# Designing an antibody against a bacterial cytidine deaminase

This site on a bacterial cytidine deaminase mixes acidic side chains, exposed backbone and hydrophobic patches. Burying a polar group costs it its water, so a binder, here an antibody Fv, must balance close packing against finding partners for what it covers. All structures and outcomes below come from a model, and none has been measured.

Target: MTQSEYTTAEQLPPAWHDLLTAAIEARRNAHAPYSGFAVGAALRTDSGRILSGCNVENASLGLTVCAERVAIWKAISEGEHAFEALVVVSASGATPCGACRQVMSEFVEDMPILVADTTGRGWMTSLKALFPHPFIDLTRRGGISAHE

Starting antibody: VH: QVQLLESGGKLVKPGGSLRLSCAASGFYFEFHDFIWIRQAPGKGLEWISYINKDSDTIIYADSLMGRFTISRDNAKNSLYLQMNSLRTEDTAVYYCARLSAYKLSPLNLVIFILHWGQGTLVTVSS VL: DIVMTQSPLSLPVTPGEPASISCRSSQSLLDEFGNNLLEWYLQKPGQSPQLLIYLASIRYSGVPDRFSGSGSGTDFTLKISRVEAEDAGVYYCMQSLDDPNTFGGGTKVEIK

In silico complex, binder last:
């Protein structure tokens, strides 16, 4: 997936409409008293389920969890395996942060990502386009043949 | 909602040719690999061909090499199977299917067949 | 090609009772990571197949927990702890270790 032209909700393929709606609705639950920056995210898995999340800030700011990670961790904890698409929504249409990109790359090789504002205007990208060289820890031999 | 719809199955004579189509909707077609699987009447399932997202890896079952060609058109969200030199043993319901991948770890990717079309019947008979 | 052999070919089952289906491969299905690349599919009457189990033992999302897979290497089993009417159909095992991927001959589960 290459970087796509800017689009509106009406111009999105129908498959994206439910996902965008879920992200917008999840954003309303954001706990963001420290930044005032509310984010919603929604993830579709290969089973067709949509799992959504919002950012949850903490007074110890390092404990803040992004909307994308809430959605992903919810999906994993509920036994969902393969990821098909993700939407992230904020007032500014900000892209996922680097930590969220790394968490995505743990579970999927590539997927389309819609980055949108609260009116549904945004642009299409992909995990590989945003994060072509994720960290891979190759020092763990248990996931690789012990015979080397 | 993921949908795969095969079309083009019909009655053809031995030695003839036929092109099957698989129209996809409800997902971003270009992010996925596809296969064709067939099922002869009253028989089991047979994997026949694979194509990856970039069309740079294409695999056929050995018995079909040279007679069938898999292709895809990402702009049209469509998968194709060109079948030539058809034989009576090619009579079957033909399914297209989308593969899904689960990343168990950075180096360990598991692939399985998740989404199947409804199938289209090809009958090869004189 | 890897040959997949299923038994029994036909399995009539009373609702609420267990069912067990065997699948044997002509060679080990273990990959270099220790995964058994064996899947189970159900084809209900008039429908296309659906995935039940992958990696020999892992249920796909939404598959009821009455289905369980077990086995390793060349011998695999699918169990249904309490068969329900909607479980009727033909069950196929498939190996995904080698190309071409190959299916077992199928086991027809009939509810009686």
């Amino acid at each position: 997936m290459t970087q796509s032209e800017y689009t509106t909700a009406e111009q999105l393929p129908p498959a994206w409409h439910d996902l965008l709606t879920a992200a917008i609705e999840a954003r309303r639950n954001a706990h963001a008293p420290y930044s005032g920056f509310a984010v919603g995210a929604a993830l579709r898995t290969d089973s067709g389920r949509i799992l959504s999340g919002c950012n949850v800030e903490n007074a110890s700011l390092g404990l803040t969890v992004c909307a994308e990670r809430v959605a992903i961790w919810k999906a994993i904890s509920e036994g969902e395996h393969a990821f098909e698409a993700l939407v992230v929504v904020s007032a500014s249409g900000a892209t996922p942060c680097g930590a969220c990109r790394q968490v995505m790359s743990e579970f999927v090789e590539d997927m389309p990502i819609l980055v949108a504002d609260t009116t549904g205007r945004g642009w299409m990208t992909s995990l590989k386009a945003l994060f072509p060289h994720p960290f891979i820890d190759l020092t763990r031999r248990g996931g690789i043949s012990a015979h080397e | 909602q993921v949908q795969l719809l095969e079309s083009g199955g019909k009655l053809v004579k031995p030695g003839g040719s036929l092109r099957l189509s698989c129209a996809a909707s409800g997902f971003y077609f270009e992010f996925h690999d596809f296969i064709w699987i067939r099922q002869a009447p009253g028989k089991g399932l047979e994997w026949i061909s694979y194509i990856n997202k970039d069309s740079d890896t294409i695999i056929y079952a050995d018995s079909l090499m040279g007679r069938f060609t898999i292709s895809r058109d990402n702009a049209k969200n469509s998968l194709y199977l060109q079948m030539n030199s058809l034989r009576t043993e090619d009579t079957a319901v033909y399914y297209c299917a989308r593969l899904s991948a689960y990343k168990l770890s950075p180096l360990n990717l598991v692939i399985f067949i998740l989404h199947w079309g409804q199938g289209t019947l090809v009958t090869v008979s004189s | 090609d890897i040959v997949m052999t299923q038994s029994p070919l036909s399995l009539p089952v009373t609702p609420g009772e267990p069912a067990s289906i065997s699948c044997r491969s002509s060679q080990s299905l273990l990959d270099e990571f220790g995964n058994n690349l064996l899947e189970w599919y159900l084809q209900k009457p008039g429908q296309s197949p659906q995935l039940l189990i992958y990696l020999a033992s892992i249920r796909y999302s939404g598959v009821p927990d009455r289905f369980s897979g077990s086995g390793s290497g060349t011998d695999f089993t699918l169990k249904i702890s309490r068969v329900e009417a909607e479980d009727a159909g033909v069950y196929y095992c498939m190996q995904s270790l080698d190309d071409p991927n190959t299916f077992g001959g199928g086991t027809k589960v009939e509810i009686k």

Numbering is sequential along each chain, without an antibody scheme. Antibody residues are marked heavy or light, and the rest are the target's. Each variant is built on the running best and compared with it.

## CDR-H1 and the light-chain loops

What happens with heavy G26H, heavy F31L and light R59N?

Prediction: The variant ranks far lower and cannot be placed reliably. Heavy G26 and light R59 only grazed the target, whereas heavy F31 lay against M1, D110, M111, P112 and S126. Losing that ring is a plausible cause.

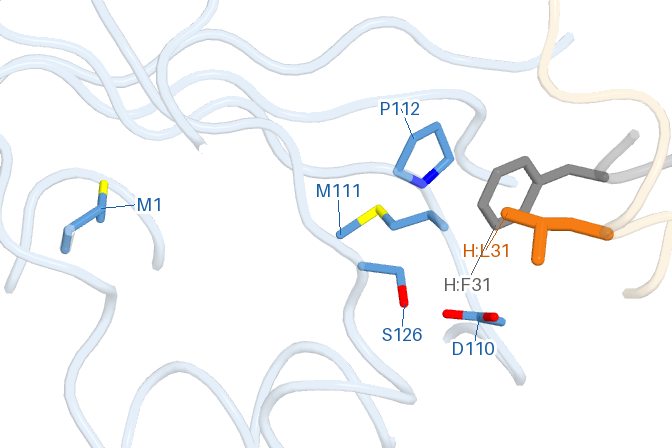
Heavy F31L near M1, D110, M111, P112 and S126, with the old side chain gray, the new one orange and target residues blue. In every panel, a dashed line is a polar contact in that particular model; the text goes by what most predictions agree on, which may be fewer bonds.

How do heavy Y102R, light E32R and light Y60F fare?

Prediction: They come out far ahead and are carried forward as the running best. Heavy R102 adds a hydrogen bond to its packing with H81, and light R32 reaches the I144 backbone. Light F60 rests against D46 and S47 without tyrosine's hydrogen bonds. The antibody shifts, and heavy Y28 loses its bond to W16. Added positive charge may suit this acidic surface, though no mutation is isolated.

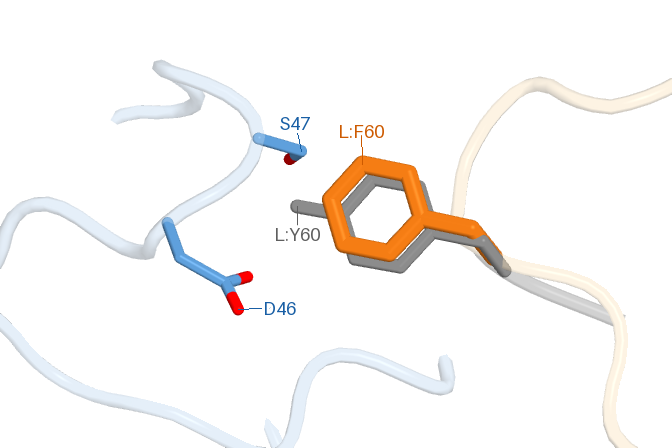
Light Y60F beside D46 and S47.

## CDR-H3 and its neighboring loops

What follows from heavy D54P, heavy K103M and light F33V?

Prediction: The calculation strongly disfavors them and finds no dependable binding position. Heavy D54 and light F33 had little or no contact. Heavy K103 formed a salt bridge with E109 and a hydrogen bond to the S105 backbone, and methionine can replace neither.

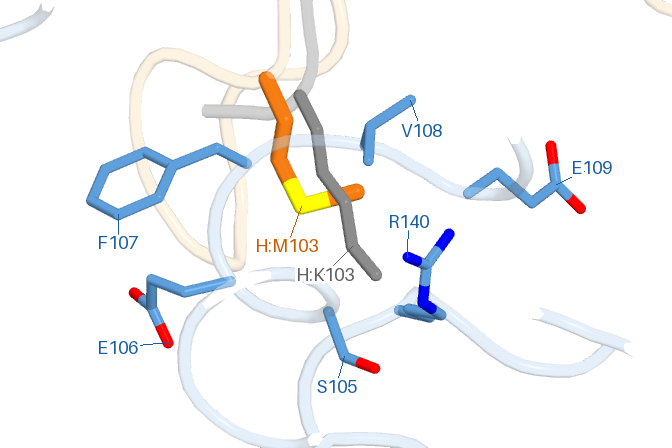
Heavy K103M near target residues S105 through E109.

Where do heavy E30F, heavy A101H and light F33H rank?

Prediction: Lower than the running best. Heavy position 30 still meets M1, heavy 101 still skims A82, and light 33 remains unengaged. The contacts leave the drop unexplained.

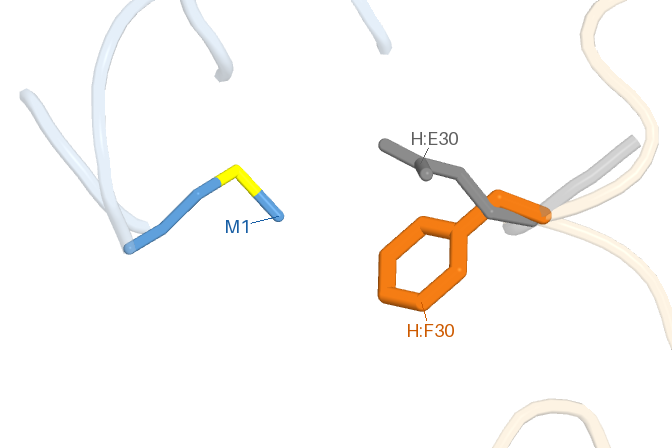
Heavy E30F beside M1.

What about heavy Y28F, heavy S100Y and heavy R102K?

Prediction: The variant falls far behind and docks differently. Heavy F28 keeps W16 and P112 but trades M124 for A15 and A85. Heavy Y100 abandons serine's hydrogen bond to D46 for H81 and A82, while heavy K102 hardly reaches H81. The bulkier tyrosine may force the rearrangement.

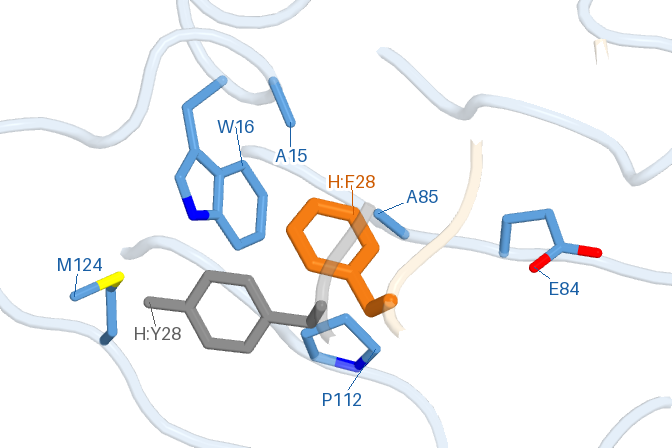
Heavy Y28F among A15, W16, A85, P112 and M124.

How does the model judge heavy Y28I, heavy K103N and heavy F112Y?

Prediction: They are disfavored. Heavy Y112 gains a hydrogen bond to D46, but heavy I28 loses M124. Short, neutral heavy N103 keeps F107 and V108 while giving up the links to S105 and E109. These losses probably outweigh the gain.

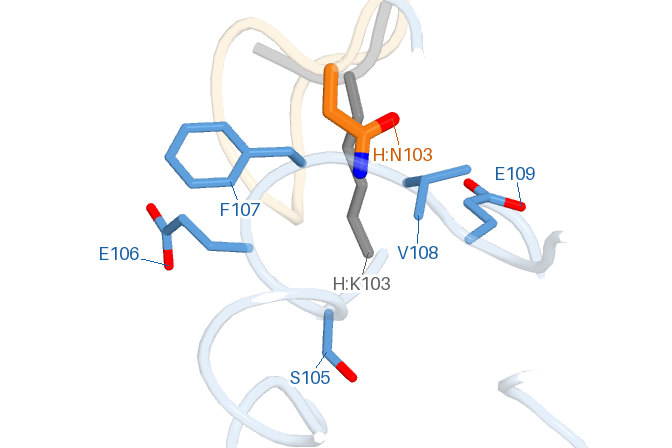
Heavy K103N near target residues S105 through E109.

What results from heavy E30D, heavy F31Y and heavy R102N?

Prediction: The design ranks much lower. Heavy D30 and Y31 both lose M1, and heavy N102 touches H81 without arginine's hydrogen bond. Heavy S100 and light F60 also lose packing against D46, suggesting a wider loosening.

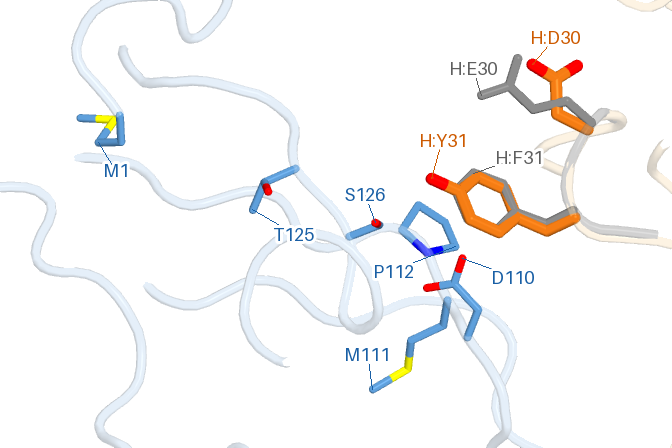
Heavy F31Y and E30D near M1, D110, P112 and S126.

## Around the target's acidic residues

How do heavy R98N, heavy S100N and heavy L109G compare?

Prediction: They come out far behind, with no trustworthy placement. Heavy R98 had paired with E84, heavy S100 bonded to D46, and heavy L109 leaned on E109. Asparagine cannot form a salt bridge and glycine has no side chain to pack, so several losses may combine.

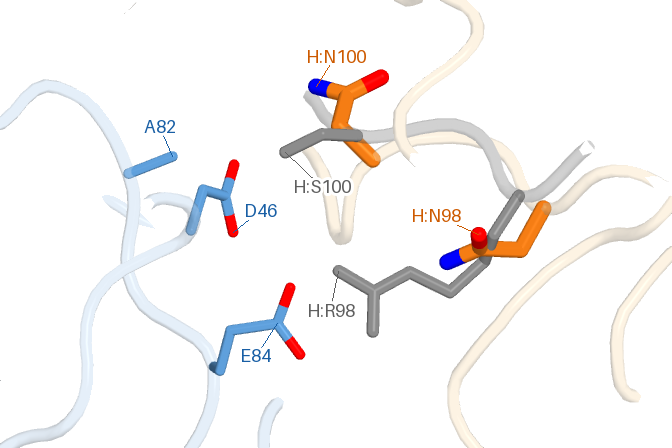
Heavy S100N and R98N near D46, A82 and E84.

What do heavy Y28H, heavy F31I and light S61H do?

Prediction: They are heavily disfavored, and the antibody moves. Heavy H28 hydrogen-bonds to W16 and R44 but leaves P112 and M124. Heavy I31 retains only P112 from its old patch and picks up E84, while light H61 lacks serine's bond to E80. The new polar contacts apparently do not compensate.

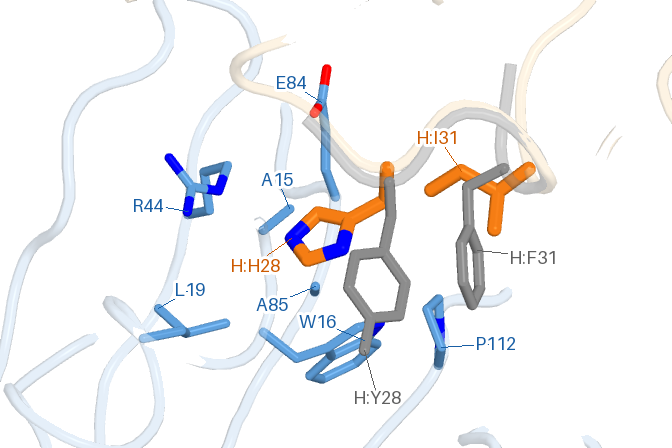
Heavy Y28H and F31I near W16, R44, E84 and P112, with the old binder overlaid on the new pose.

How does a variant with heavy K103S, heavy F112H and heavy H115Y rank?

Prediction: Far lower. Heavy S103 bonds to the E106 backbone but forfeits S105 and the E109 salt bridge, and heavy H112 disengages. In a shifted arrangement, D46 gains heavy Y115, R98 and A101 as partners but loses heavy S100. More bonds around one acid need not mean a better fit.

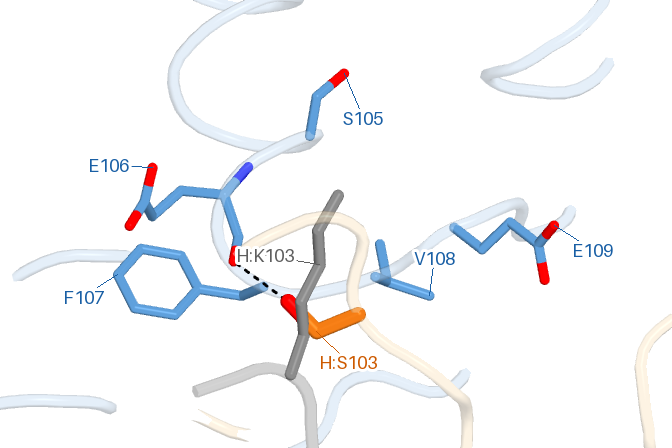
Heavy K103S near target residues S105 through E109.

## The aromatic contacts

What is the effect of heavy F31Y, heavy L107F and light R32Y?

Prediction: The variant comes out behind. Heavy F107 gains packing against I136 and R140, but heavy Y31 again loses M1. Light Y32 merely brushes H147, giving up arginine's charge and its bond to the I144 backbone, which may contribute.

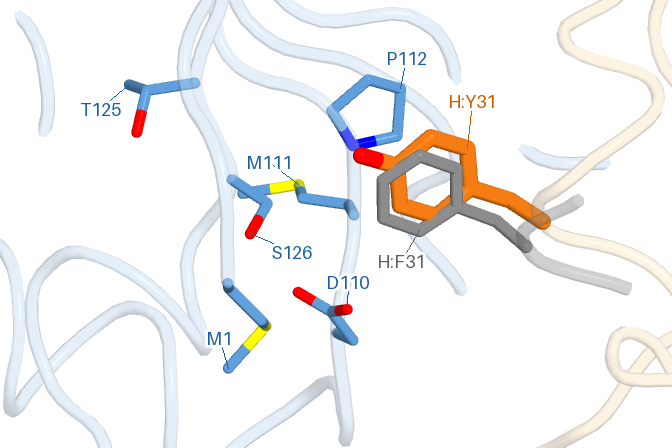
Heavy F31Y near M1, D110, P112 and S126.

And heavy G26D, heavy F31Y and light F60L?

Prediction: They rank much lower, with the antibody displaced. Heavy D26 still only grazes A15, and heavy Y31 keeps its patch except for M1. Light L60 loses D46 and S47, suggesting that a flat ring fills this spot better.

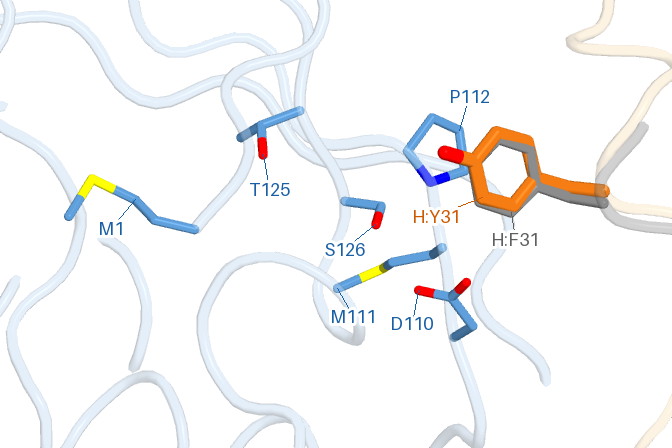
Heavy F31Y beside M1, M111, P112 and S126.

Where do heavy F31L, heavy L114F and light F60Y lead?

Prediction: Far behind, to a complex too uncertain to interpret. Heavy L114 and light F60 both lay against D46, so larger replacements might crowd it. Both variants containing heavy F31L lack a reliable placement, though neither isolates that mutation.

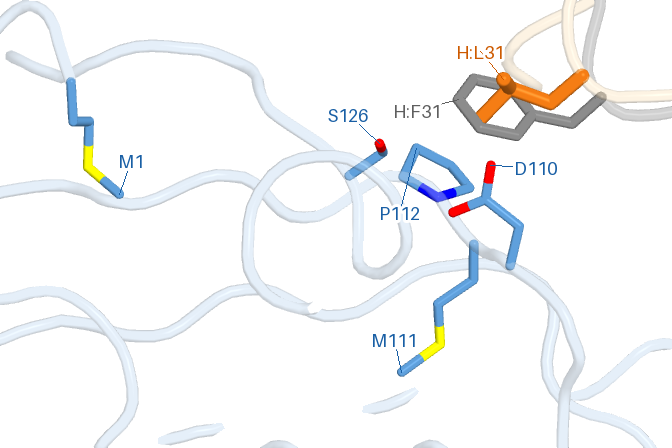
Heavy F31L near M1, D110, P112 and S126.

What comes of heavy F27V, heavy A101L and light Y54R?

Prediction: The calculation strongly disfavors the set. Heavy L101 reaches E109 and heavy K103 adds E106, but heavy S100 loses packing with D46. Heavy V27 remains out of contact, and light R54 drops a faint touch on H81. These small changes scarcely explain so large a fall.

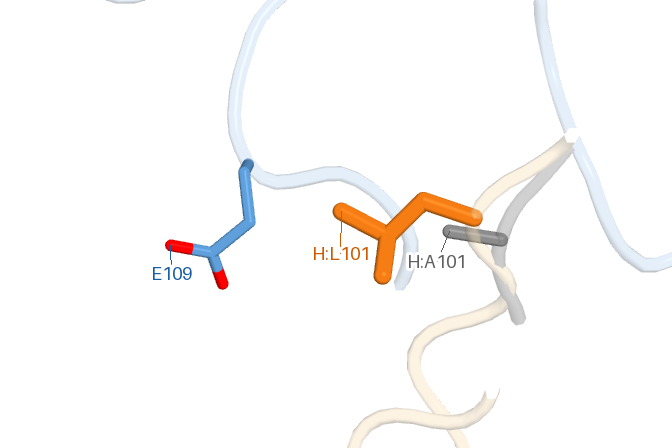
Heavy A101L beside E109.

## Along the target's S105–E109 stretch and beyond

How do heavy P106Q, heavy L109T and heavy F112Y perform?

Prediction: They rank higher and are carried forward as the running best. Heavy Q106 keeps I136 and donates a hydrogen bond to the S105 backbone, which proline cannot do. Heavy Y112 bonds to D46, heavy T109 eases away from E109, and heavy K103 adds E106. The new bonds plausibly help, but heavy F112Y also appeared in a disfavored variant.

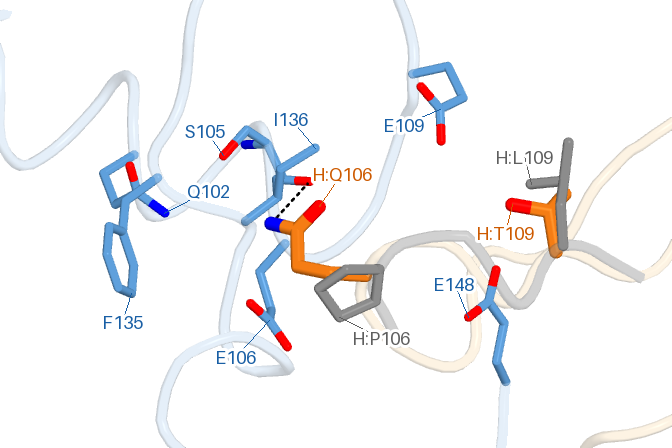
Heavy P106Q and L109T near S105, E106, E109 and I136.

What changes with heavy E30N, heavy H115R and light S61H?

Prediction: The variant ranks about level and is not kept. Heavy N30 skims M1, heavy R115 bonds to the D46 backbone, and light H61 keeps the E80 bond. Light H61 also meets S47 as light F60 loses it, so gains and losses may cancel.

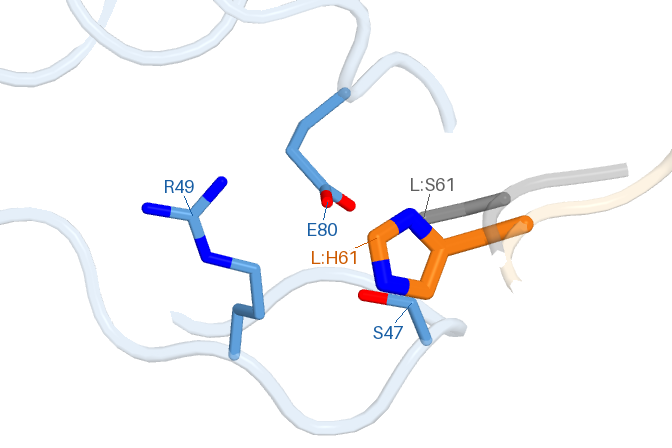
Light S61H near S47, R49 and E80.

How are heavy F31T, heavy K103Q and light R32Y received?

Prediction: They come out behind. Heavy T31 holds only P112, and light Y32 loses the E148 contact that arginine makes in the running best. Heavy Q103 bonds to the S105 and E106 backbone but cannot form the E109 salt bridge, while heavy Q106 switches its bond from S105 to F135. Backbone bonds seem not to offset the lost charges and ring.

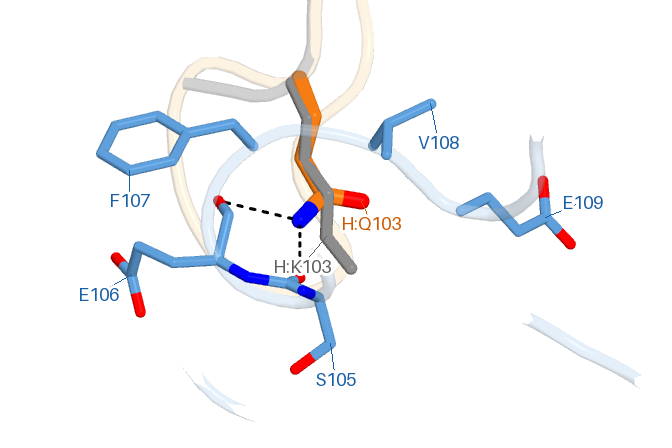
Heavy K103Q near target residues S105 through E109.

## What this target wants

The best design carries heavy Y102R, P106Q, L109T and F112Y with light E32R and Y60F. It ranks far above the start, with a confidently predicted interface.

Its sequence: VH: QVQLLESGGKLVKPGGSLRLSCAASGFYFEFHDFIWIRQAPGKGLEWISYINKDSDTIIYADSLMGRFTISRDNAKNSLYLQMNSLRTEDTAVYYCARLSARKLSQLNTVIYILHWGQGTLVTVSS VL: DIVMTQSPLSLPVTPGEPASISCRSSQSLLDRFGNNLLEWYLQKPGQSPQLLIYLASIRFSGVPDRFSGSGSGTDFTLKISRVEAEDAGVYYCMQSLDDPNTFGGGTKVEIK

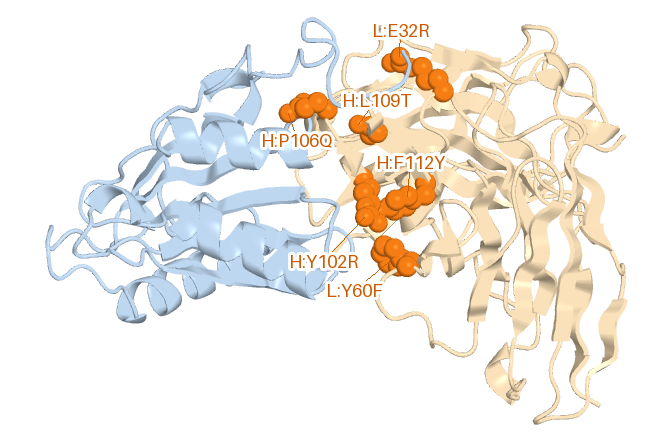
The final complex, with the target pale blue, the antibody pale orange and side chains that differ from the start as orange spheres.

Because mutations came in groups, individual preferences are inferences. The predictions favor aromatic packing around P112, with heavy Y28 against W16 and M124, and heavy F31 against D110, M111 and S126. They favor long, positive side chains: heavy K103 at E109, heavy R98 at E84, heavy R102 at H81 and light R32 near E148. Neutral hydrogen-bond donors complete the interface, with heavy S100 and Y112 at D46, heavy Q106 at the S105 backbone and light S61 at E80. Light F60 supplies a ring against D46 and S47.

The predictions argue against replacing heavy Y28, F31 or K103, since every variant that does so ranks lower. They also discourage enlarging heavy S100, shortening heavy R102, or trading a salt bridge or broad packing for extra hydrogen bonds.